# Nanobody mutants against a bacterial nuclear transport factor 2 family protein

Target sequence: MMTEGEKLIIELFEKIKKQQWDDIDKFIHPAFQSVHQDGSRNKEEEITTLKGLHMGEYYLSDFKMTQEQSLMVVTYTVRAQELIDGKHTLTKPSQRLSVFVKSRGRWRWLAHANFIPIEEVK

Starting nanobody, numbered sequentially along the chain: EVQLVESGGGLVQPGGSLRLSCAASGYISRILSTGWYRQAPGKGREFVAAINLFGKIRYADSVKGRFTISRDNSKNTVYLQMNSLRAEDTAVYYCAAGVRGPNEWAYWGQGTQVTVSS

Computed backbone of the complex, before any changes:
């Protein structure tokens, strides 16, 4: 039985895979922020990088969810296919943290962090 | 595939200046960051500077105020202007490109030698 946090993450990844950018814009909170190894991003910057992914199939695991009132924190592991030079390449597993906030009956993606696996140190 | 080609290395006197170039080609739409690392003999590879897709810039503390990173999007080229060079800046300088995801610096150039000696 899928938790609500799992459903939100799957909804996000389906929108990215299907390139549903109007739906993604509504799904992301105006004050969105994320942290990546190259720095932080706001909503517009995150959407720009998502558009460049050309993501194919994705595989999610290790879901953990904590909900406090109108906030939901979800951690998970993802691997995804990216289209590079006409060829799908499966990424290495990476851990993610996402925060959603519920306002007026709707969950919106509020924050996100990328983590590298401990075994992937370079 | 992404290819990175460095140029602009050479021999320079202490206090001098040098500009390195990193030209990117191939599937460059995946590049989120371009940066410079350096490696002196017998040492590990050290971060120098980086600029990302959105213009955010980072410098190592050892080069702040002396080095300037910049980007010309029309040429897909990133520059490292190195001023007030010191002997400890002597190294092979590598251009690197980072992509989205947990694995940074997926692509590397061949390196260009910078030698600062009196």
């Amino acid at each position: 039985m899928m938790t609500e946090g799992e459903k939100l993450i799957i909804e996000l990844f389906e929108k990215i895979k299907k390139q549903q950018w109007d739906d993604i814009d509504k799904f992301i909170h105006p004050a969105f922020q994320s942290v990546h190894q190259d720095g932080s991003r706001n909503k517009e910057e995150e959407i720009t990088t998502l558009k460049g992914l050309h993501m194919g199939e994705y595989y999610l695991s290790d879901f953990k969810m904590t909900q406090e009132q109108s906030l939901m924190v979800v951690t998970y592991t993802v691997r995804a296919q990216e289209l590079i030079d006409g060829k799908h390449t499966l990424t290495k597993p990476s851990q993610r943290l996402s925060v959603f906030v519920k306002s007026r009956g709707r969950w919106r993606w509020l924050a996100h962090a990328n983590f590298i696996p401990i075994e992937e140190v370079k | 595939e992404v290819q990175l080609v460095e140029s602009g290395g050479g021999l320079v006197q202490p206090g001098g200046s040098l500009r390195l170039s990193c030209a990117a080609s191939g599937y460059i739409s995946r590049i989120l960051s371009t940066g410079w690392y350096r490696q002196a003999p017998g040492k590990g590879r050290e971060f120098v500077a980086a600029i990302n897709l959105f213009g955010k810039i980072r410098y190592a503390d050892s080069v702040k105020g002396r080095f300037t990173i910049s980007r010309d999007n029309s040429k897909n080229t990133v520059y490292l202007q190195m001023n007030s060079l010191r002997a400890e800046d002597t190294a092979v300088y590598y251009c690197a490109a980072g992509v989205r995801g947990p694995n940074e610096w997926a692509y590397w150039g061949q390196g260009t030698q910078v030698t600062v000696s009196s």

All structures and binding outcomes here are computed predictions, not measurements.

## Mutant 1

Problem: If you try F54E in the binder's CDR2, what outcome for binding do you anticipate?

Solution: A predicted decline relative to the parent sequence, the best design so far. An aromatic ring gives way to a negative charge, but neither version has a reliable pose, so contacts cannot explain the result. Phe54 stays.

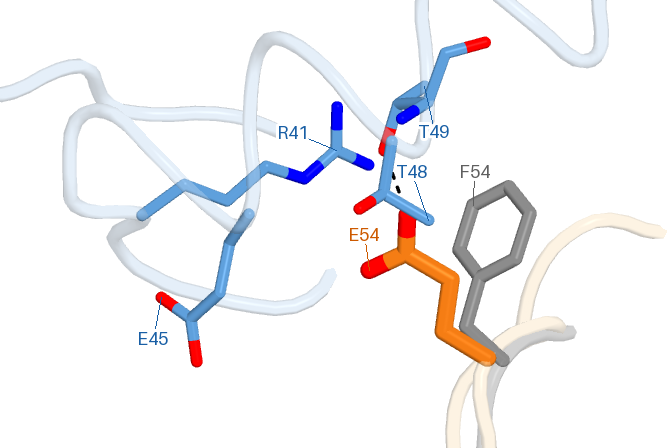
F54E near target Arg41, Glu45, Thr48 and Thr49, with the old binder laid onto the new pose (old side chain gray, new one orange, target blue). Each close-up shows one of several predicted models, with close polar atoms joined by dashes; some don't hold up in repeat predictions, and the text doesn't count them.

## Mutant 2

Problem: What's the binding verdict on R30I in CDR1?

Solution: Unfavorable, with weaker binding predicted. A long, charged side chain becomes a branched hydrophobic one. The pose is uncertain before and after, leaving the cause unknown. Arg30 stays.

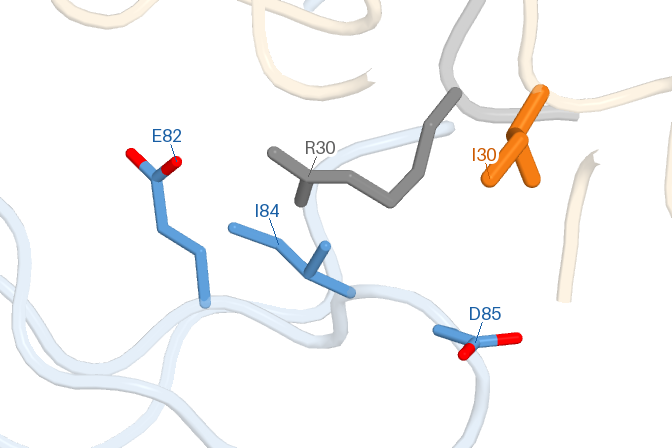
R30I near target Glu82, Ile84 and Asp85.

## Mutant 3

Problem: With R100L in CDR3, is the binder stronger or weaker than the parent sequence?

Solution: Stronger, the model predicts. With Arg100 there is no dependable pose, whereas Leu100 rests against Thr49 and Gly52 in a target helix. Glycine has no side chain, so this patch probably suits a nonpolar group that can lie close to the helix. This mutant becomes the parent sequence.

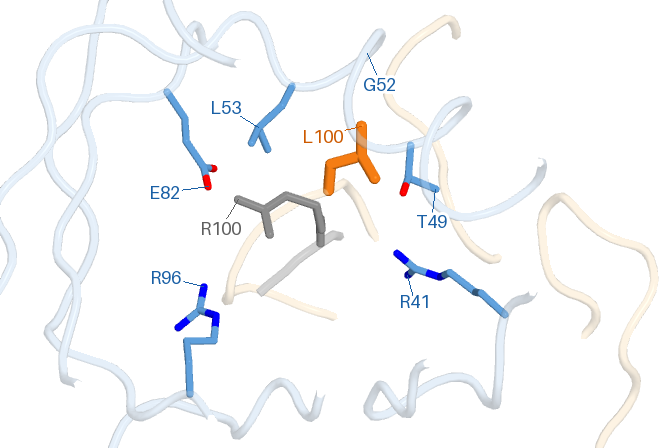
R100L with target Arg41, Thr49, Gly52, Leu53, Glu82 and Arg96.

## Mutant 4

Problem: If P102V is made in CDR3, does binding to the target suffer?

Solution: No, predicted binding improves greatly. Pro102 lies against target Thr91 and Pro117, while Val102 meets Ile84. Binder Asn103 gains hydrogen bonds to target Asn114 and the Phe115 backbone, and binder Glu104 forms a salt bridge with target Lys92. A close approach of like charges, binder Glu1 and target Asp85, also disappears.

Removing proline frees the backbone and restores its NH group, which may let the loop settle into a better fit. The change is carried forward.

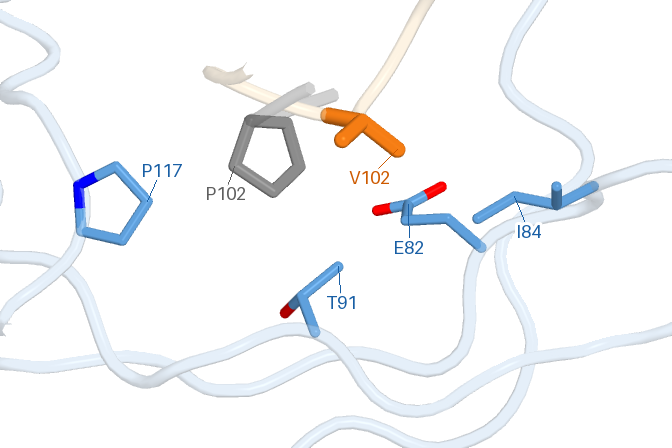
P102V with target Glu82, Ile84, Thr91 and Pro117.

## Mutant 5

Problem: Is binding impaired by G98L in CDR3?

Solution: Yes, it is predicted to be impaired. Gly98 has no lasting contact with the target. Leu98 reaches target Gln37 and Asp38, and binder Leu100 picks up target Leu53. These added contacts do not explain the decline, though losing glycine's flexibility might strain the loop. The parent sequence is unchanged.

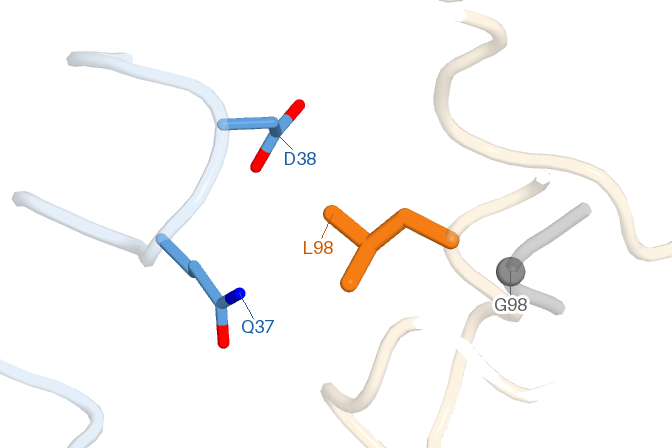
G98L with target Gln37 and Asp38.

## Mutant 6

Problem: If you combine G98L, W105T and A106Y in CDR3, what do you anticipate?

Solution: An improvement in predicted binding. None of the old residues holds a contact with the target. Now Leu98 lies against target Gln37 and Asp38, and Tyr106 against Gln37, while Thr105 stays clear.

The pose shifts. Binder Leu32 meets target Thr49, and binder Ser33 packs against and hydrogen-bonds to target Asp38. Binder Arg30 loses its hydrogen bonds to the backbone of target Leu53 and Leu83. Since G98L alone is unfavorable, the gain appears to need W105T, A106Y or both. All three are carried forward.

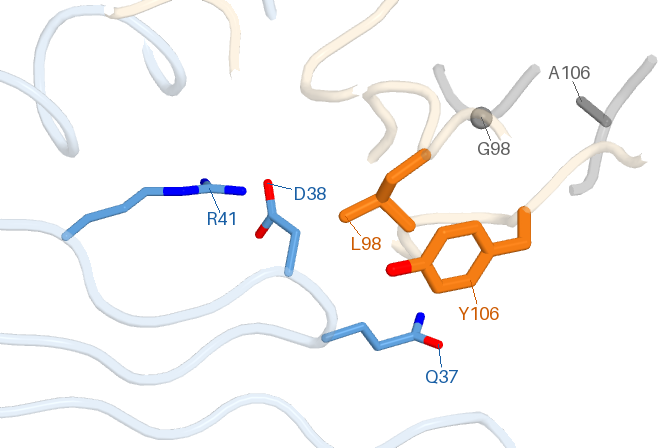
G98L and A106Y with target Gln37, Asp38 and Arg41.

## Mutant 7

Problem: What's the verdict on S33N in CDR1 together with G101N and V102Y in CDR3?

Solution: Unfavorable, with much weaker binding predicted. Asn33 touches target Asp38 but lacks serine's hydrogen bond. Asn101 presses on target Glu82, which Gly101 only grazes.

In the parent's current pose, Val102 sits among target Met55, Ala80, Glu82 and Thr91, and its backbone hydrogen-bonds to Glu82 and Arg96. Tyr102 keeps those bonds and extends to target Phe13, Leu53 and Val78, but binder Asn103 loses its bond to Arg96. Crowding is plausible, though no single change can be blamed. None is kept.

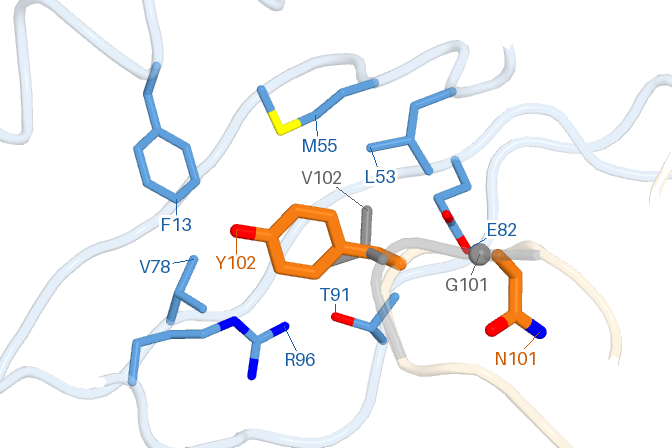
V102Y and G101N with target Phe13, Leu53, Met55, Val78, Glu82, Thr91 and Arg96.

## Mutant 8

Problem: Do L32Y in CDR1, F54Y in CDR2 and E104L in CDR3 together give a stronger or a weaker binder?

Solution: A far weaker one, by prediction. Tyr32 keeps leucine's contact with target Thr49 and adds a hydrogen bond to Arg41. Phe54 covers target Glu45, Thr48 and Thr49, whereas Tyr54 leaves Thr49 and hydrogen-bonds to Thr48 and the Glu44 backbone.

Leu104 cannot make glutamate's salt bridge with target Arg41 or its hydrogen bond to His36. Those losses may outweigh relief from the nearby negative charge of target Asp38, but the effects are not separated. The parent sequence stands.

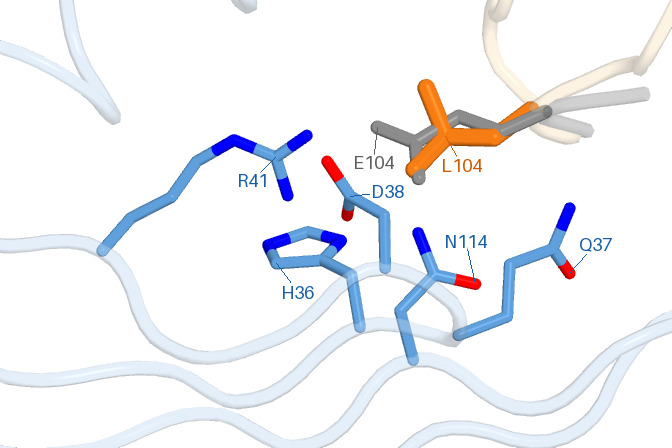
E104L with target His36, Gln37, Asp38, Arg41 and Asn114.

## Mutant 9

Problem: If F54K is made, does binding suffer?

Solution: Yes, it is expected to suffer. Phe54 spreads across Glu45, Thr48 and Thr49 on the target helix, but Lys54 merely brushes Thr48 and forms no salt bridge with Glu45. A flexible, charged chain seems a poor substitute for the ring's broad surface. Phe54 stays.

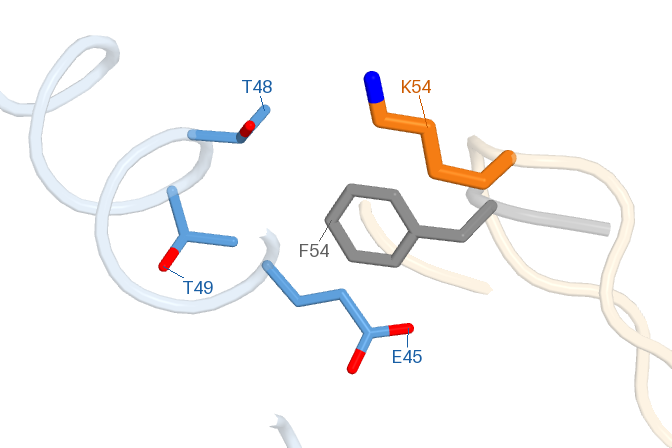
F54K with target Glu45, Thr48 and Thr49.

## Mutant 10

Problem: Is binding impaired by V99L in CDR3?

Solution: No, predicted binding is preserved. Neither side chain keeps in touch with the target. Elsewhere, binder Ser33 and Arg58 lose hydrogen bonds to target Asp38 while binder Asn52 gains one, and binder Arg30 forms a salt bridge with target Asp85. These exchanges may roughly cancel. Val99 stays.

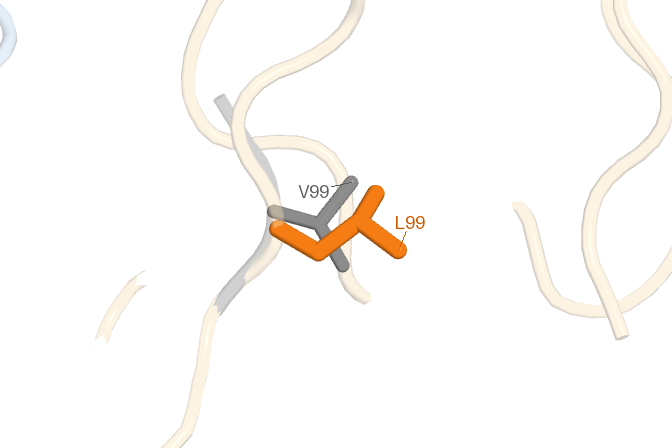
V99L, with no target residue close enough to be drawn.

## Mutant 11

Problem: What do you anticipate from L32A in CDR1, R58S in CDR2 and L98G in CDR3 together?

Solution: A large predicted decline. Ala32 gives up target Thr49 and only skims Asp38. Ser58 loses arginine's hydrogen bond to the Asp38 backbone, and Gly98 loses the packing against Gln37 and Asp38. Binder Leu100 also parts from target Gly52 and Leu53.

Shortening these side chains together probably removes too much support, although their individual shares are unknown. None is kept.

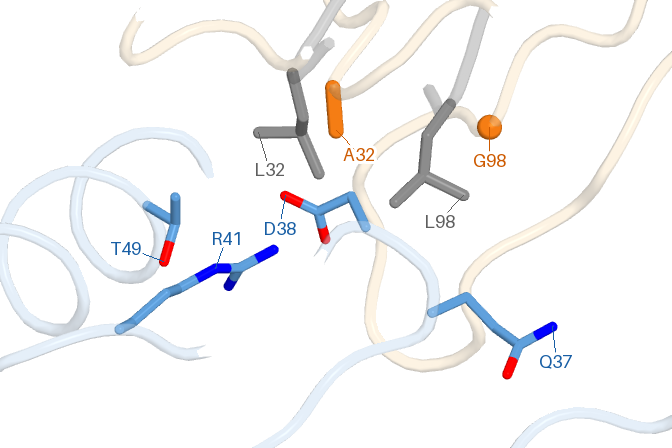
L32A and L98G with target Gln37, Asp38, Arg41 and Thr49.

## Mutant 12

Problem: What's the binding verdict on S29D in CDR1?

Solution: Indifferent, with no real change predicted. Neither Ser29 nor Asp29 engages the target, so the new charge probably faces solvent. Binder Ser33 loses its hydrogen bond to target Asp38 at no evident cost. Ser29 stays.

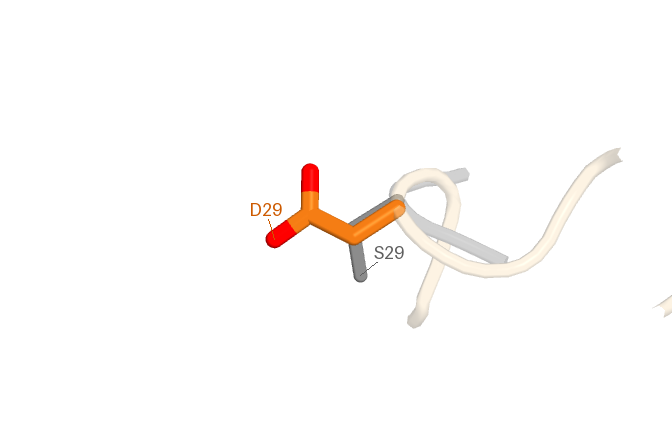
S29D, with no target residue near enough to be shown.

## Mutant 13

Problem: Is the Y27L mutant, changed in CDR1, stronger or weaker than the parent sequence?

Solution: Neither; it is predicted to bind about equally. Tyr27 and Leu27 both lean on Asp85 in a target loop, and binder Arg30 adds contact with target Ile84. This spot apparently needs neither the ring nor its hydroxyl. Tyr27 stays.

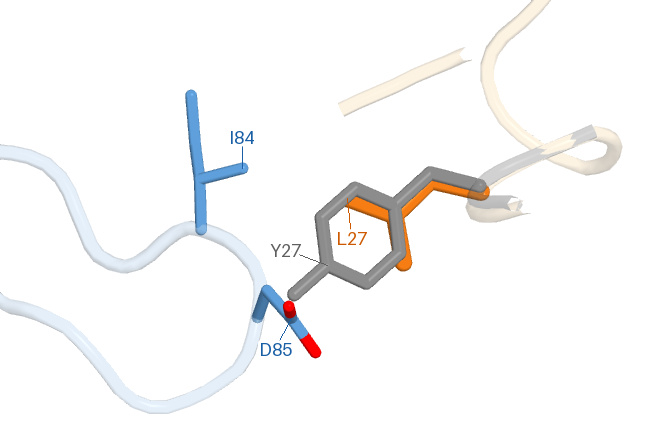
Y27L with target Ile84 and Asp85.

## Mutant 14

Problem: If R30G is made, does binding suffer?

Solution: No, it holds steady in the model. Arg30 only grazes target Gly52, His54, Glu82 and Ile84, and Gly30 makes no lasting contact, so there seems little to lose in this pose. Binder Phe54 gains contact with target Arg41, while binder Ser33 and Arg58 drop their bonds to target Asp38. The parent sequence is unchanged.

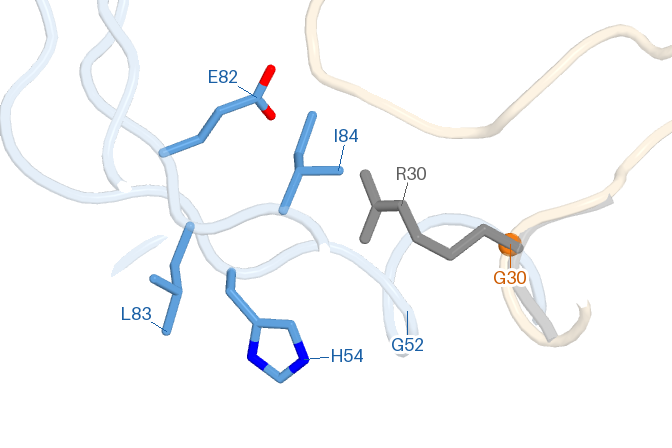
R30G with target Gly52, His54, Glu82, Leu83 and Ile84.

## Mutant 15

Problem: Is binding impaired by R58N in CDR2 combined with V102H and E104Q in CDR3?

Solution: Yes, the predicted impairment is severe. Asn58 loses the hydrogen bond to the target's Asp38 backbone. His102 gains a side-chain bond to target Glu82 and reaches Val78, but loses Met55 and the backbone bond to Arg96. Gln104 bonds to target Asn114, giving up glutamate's links to His36, Gln37 and Arg41.

As in mutant 7, a ring replaces Val102, and as in mutant 8, position 104 loses its charge. Either could be costly, but neither is tested alone. None of these changes is kept.

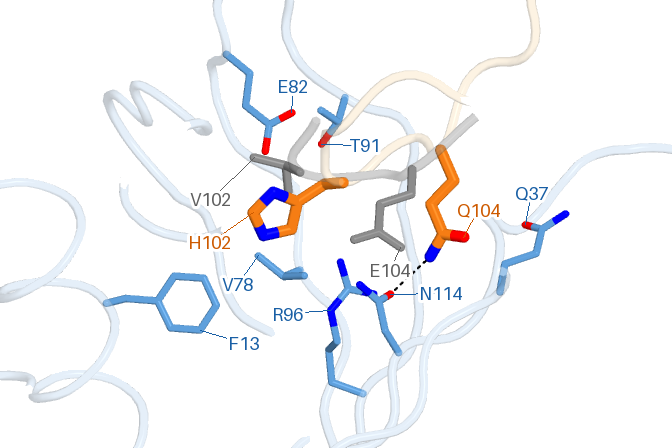
V102H and E104Q with target Phe13, Gln37, Val78, Glu82, Thr91, Arg96 and Asn114.

## Mutant 16

Problem: If you try F54Y by itself, what do you anticipate?

Solution: A decline in predicted binding. Tyr54 still lies against target Glu45 and Thr48 and adds a hydrogen bond to the Glu45 backbone, but it loses Thr49. Accommodating the hydroxyl may pull the ring away from its better position. This change could also account for part of the loss in mutant 8. Phe54 stays.

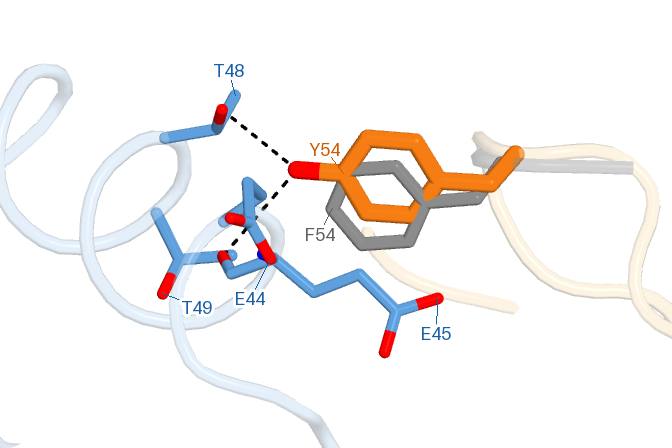
F54Y with target Glu44, Glu45, Thr48 and Thr49.

## Mutant 17

Problem: What's the binding verdict on R30L?

Solution: Indifferent, according to the prediction. Leu30 loses arginine's glancing contacts, while binder Asn52 takes over from Ser33 and Arg58 in bonding to target Asp38. As with glycine, position 30 seems to matter little in this pose. The decline with isoleucine arises in an earlier sequence without a settled pose. Arg30 stays.

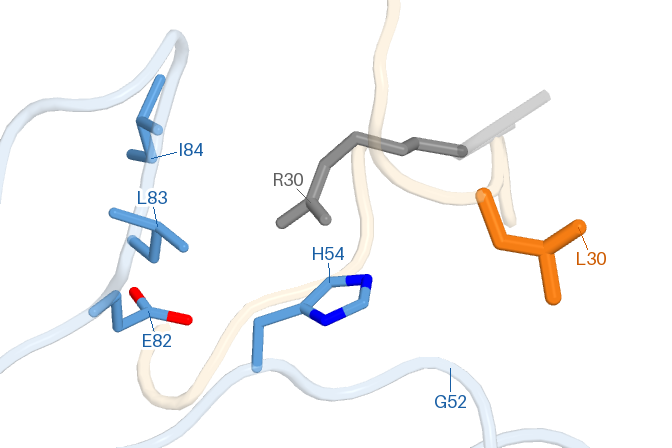
R30L with target Gly52, His54, Glu82, Leu83 and Ile84.

## Mutant 18

Problem: Does K56R in CDR2 give a stronger or a weaker binder?

Solution: Neither; computed binding is about the same. Lys56 scarcely reaches target Ser40, whereas Arg56 hydrogen-bonds to its backbone and forms a salt bridge with target Glu45. The new contacts bring no clear gain, perhaps because they only replace interactions with water. Lys56 stays.

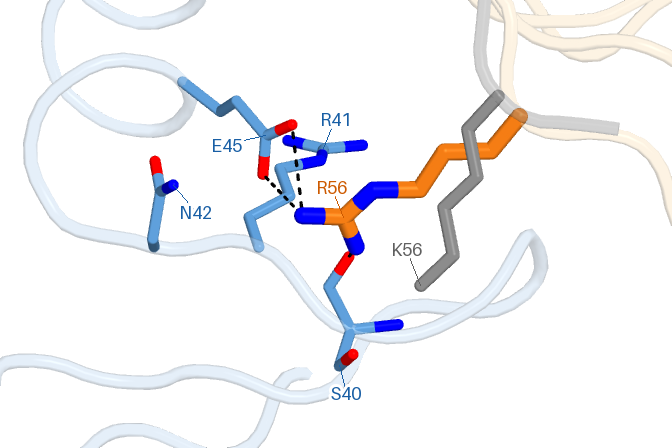
K56R with target Ser40, Arg41, Asn42 and Glu45.

## Mutant 19

Problem: If F54L is made, does binding suffer?

Solution: Yes, the model expects it to suffer. Leu54 lies against target Glu44 and Glu45, leaving Thr48 and Thr49. Binder Leu53 picks up Thr48 and binder Asn52 bonds to Glu45, evidently without making up the loss. Hydrophobicity alone seems insufficient: like lysine and tyrosine, leucine fails to keep phenylalanine's contact with Thr49. Phe54 stays.

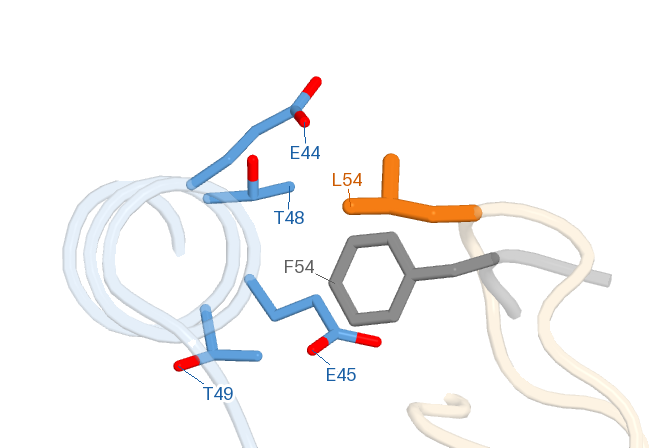
F54L with target Glu44, Glu45, Thr48 and Thr49.

## The best design

Mutant 6 is the best overall, carrying G98L, R100L, P102V, W105T and A106Y, all in CDR3. It is predicted to bind far better than the starting nanobody, and its modelled interface is confident.

Its sequence: EVQLVESGGGLVQPGGSLRLSCAASGYISRILSTGWYRQAPGKGREFVAAINLFGKIRYADSVKGRFTISRDNSKNTVYLQMNSLRAEDTAVYYCAALVLGVNETYYWGQGTQVTVSS

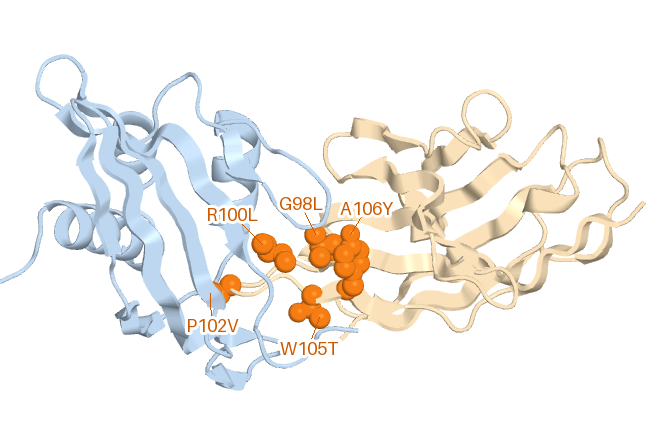
The whole final complex, with the target pale blue, the binder pale orange and the side chains that differ from the start as orange spheres.

## What this target wants from a binder

The predictions favor nonpolar side chains along the target helix from Glu45 to Gly52. Binder Leu100 covers Thr49, Gly52 and neighboring Leu53, with binder Leu32 also on Thr49. At binder position 54, phenylalanine outperforms every replacement tried, whether charged, aliphatic or hydroxylated.

At binder position 102, they favor compact valine, which fits among target Met55, Ala80, Glu82 and Thr91 and bonds through its backbone to Glu82 and Arg96. Beside it, binder Asn103 hydrogen-bonds to target Ser94, Arg96 and the Lys92 backbone, while binder Glu104 pairs with target Arg41 and His36. Proline at 102 is best avoided. Rings at 102 and neutral residues at 104 are also suspect, though they appear only in combined changes.

The target's Gln37 and Asp38 loop accepts packing from binder Leu98 and Tyr106, but Leu98 is favored only in the company of the changes at 105 and 106. The hydrogen bonds from binder Ser33 and Arg58 to target Asp38 appear replaceable, and binder positions 27, 29, 30, 56 and 99 tolerate the changes tried in this pose. Extra contacts alone are a poor guide, since several mutants add them without any predicted gain in binding.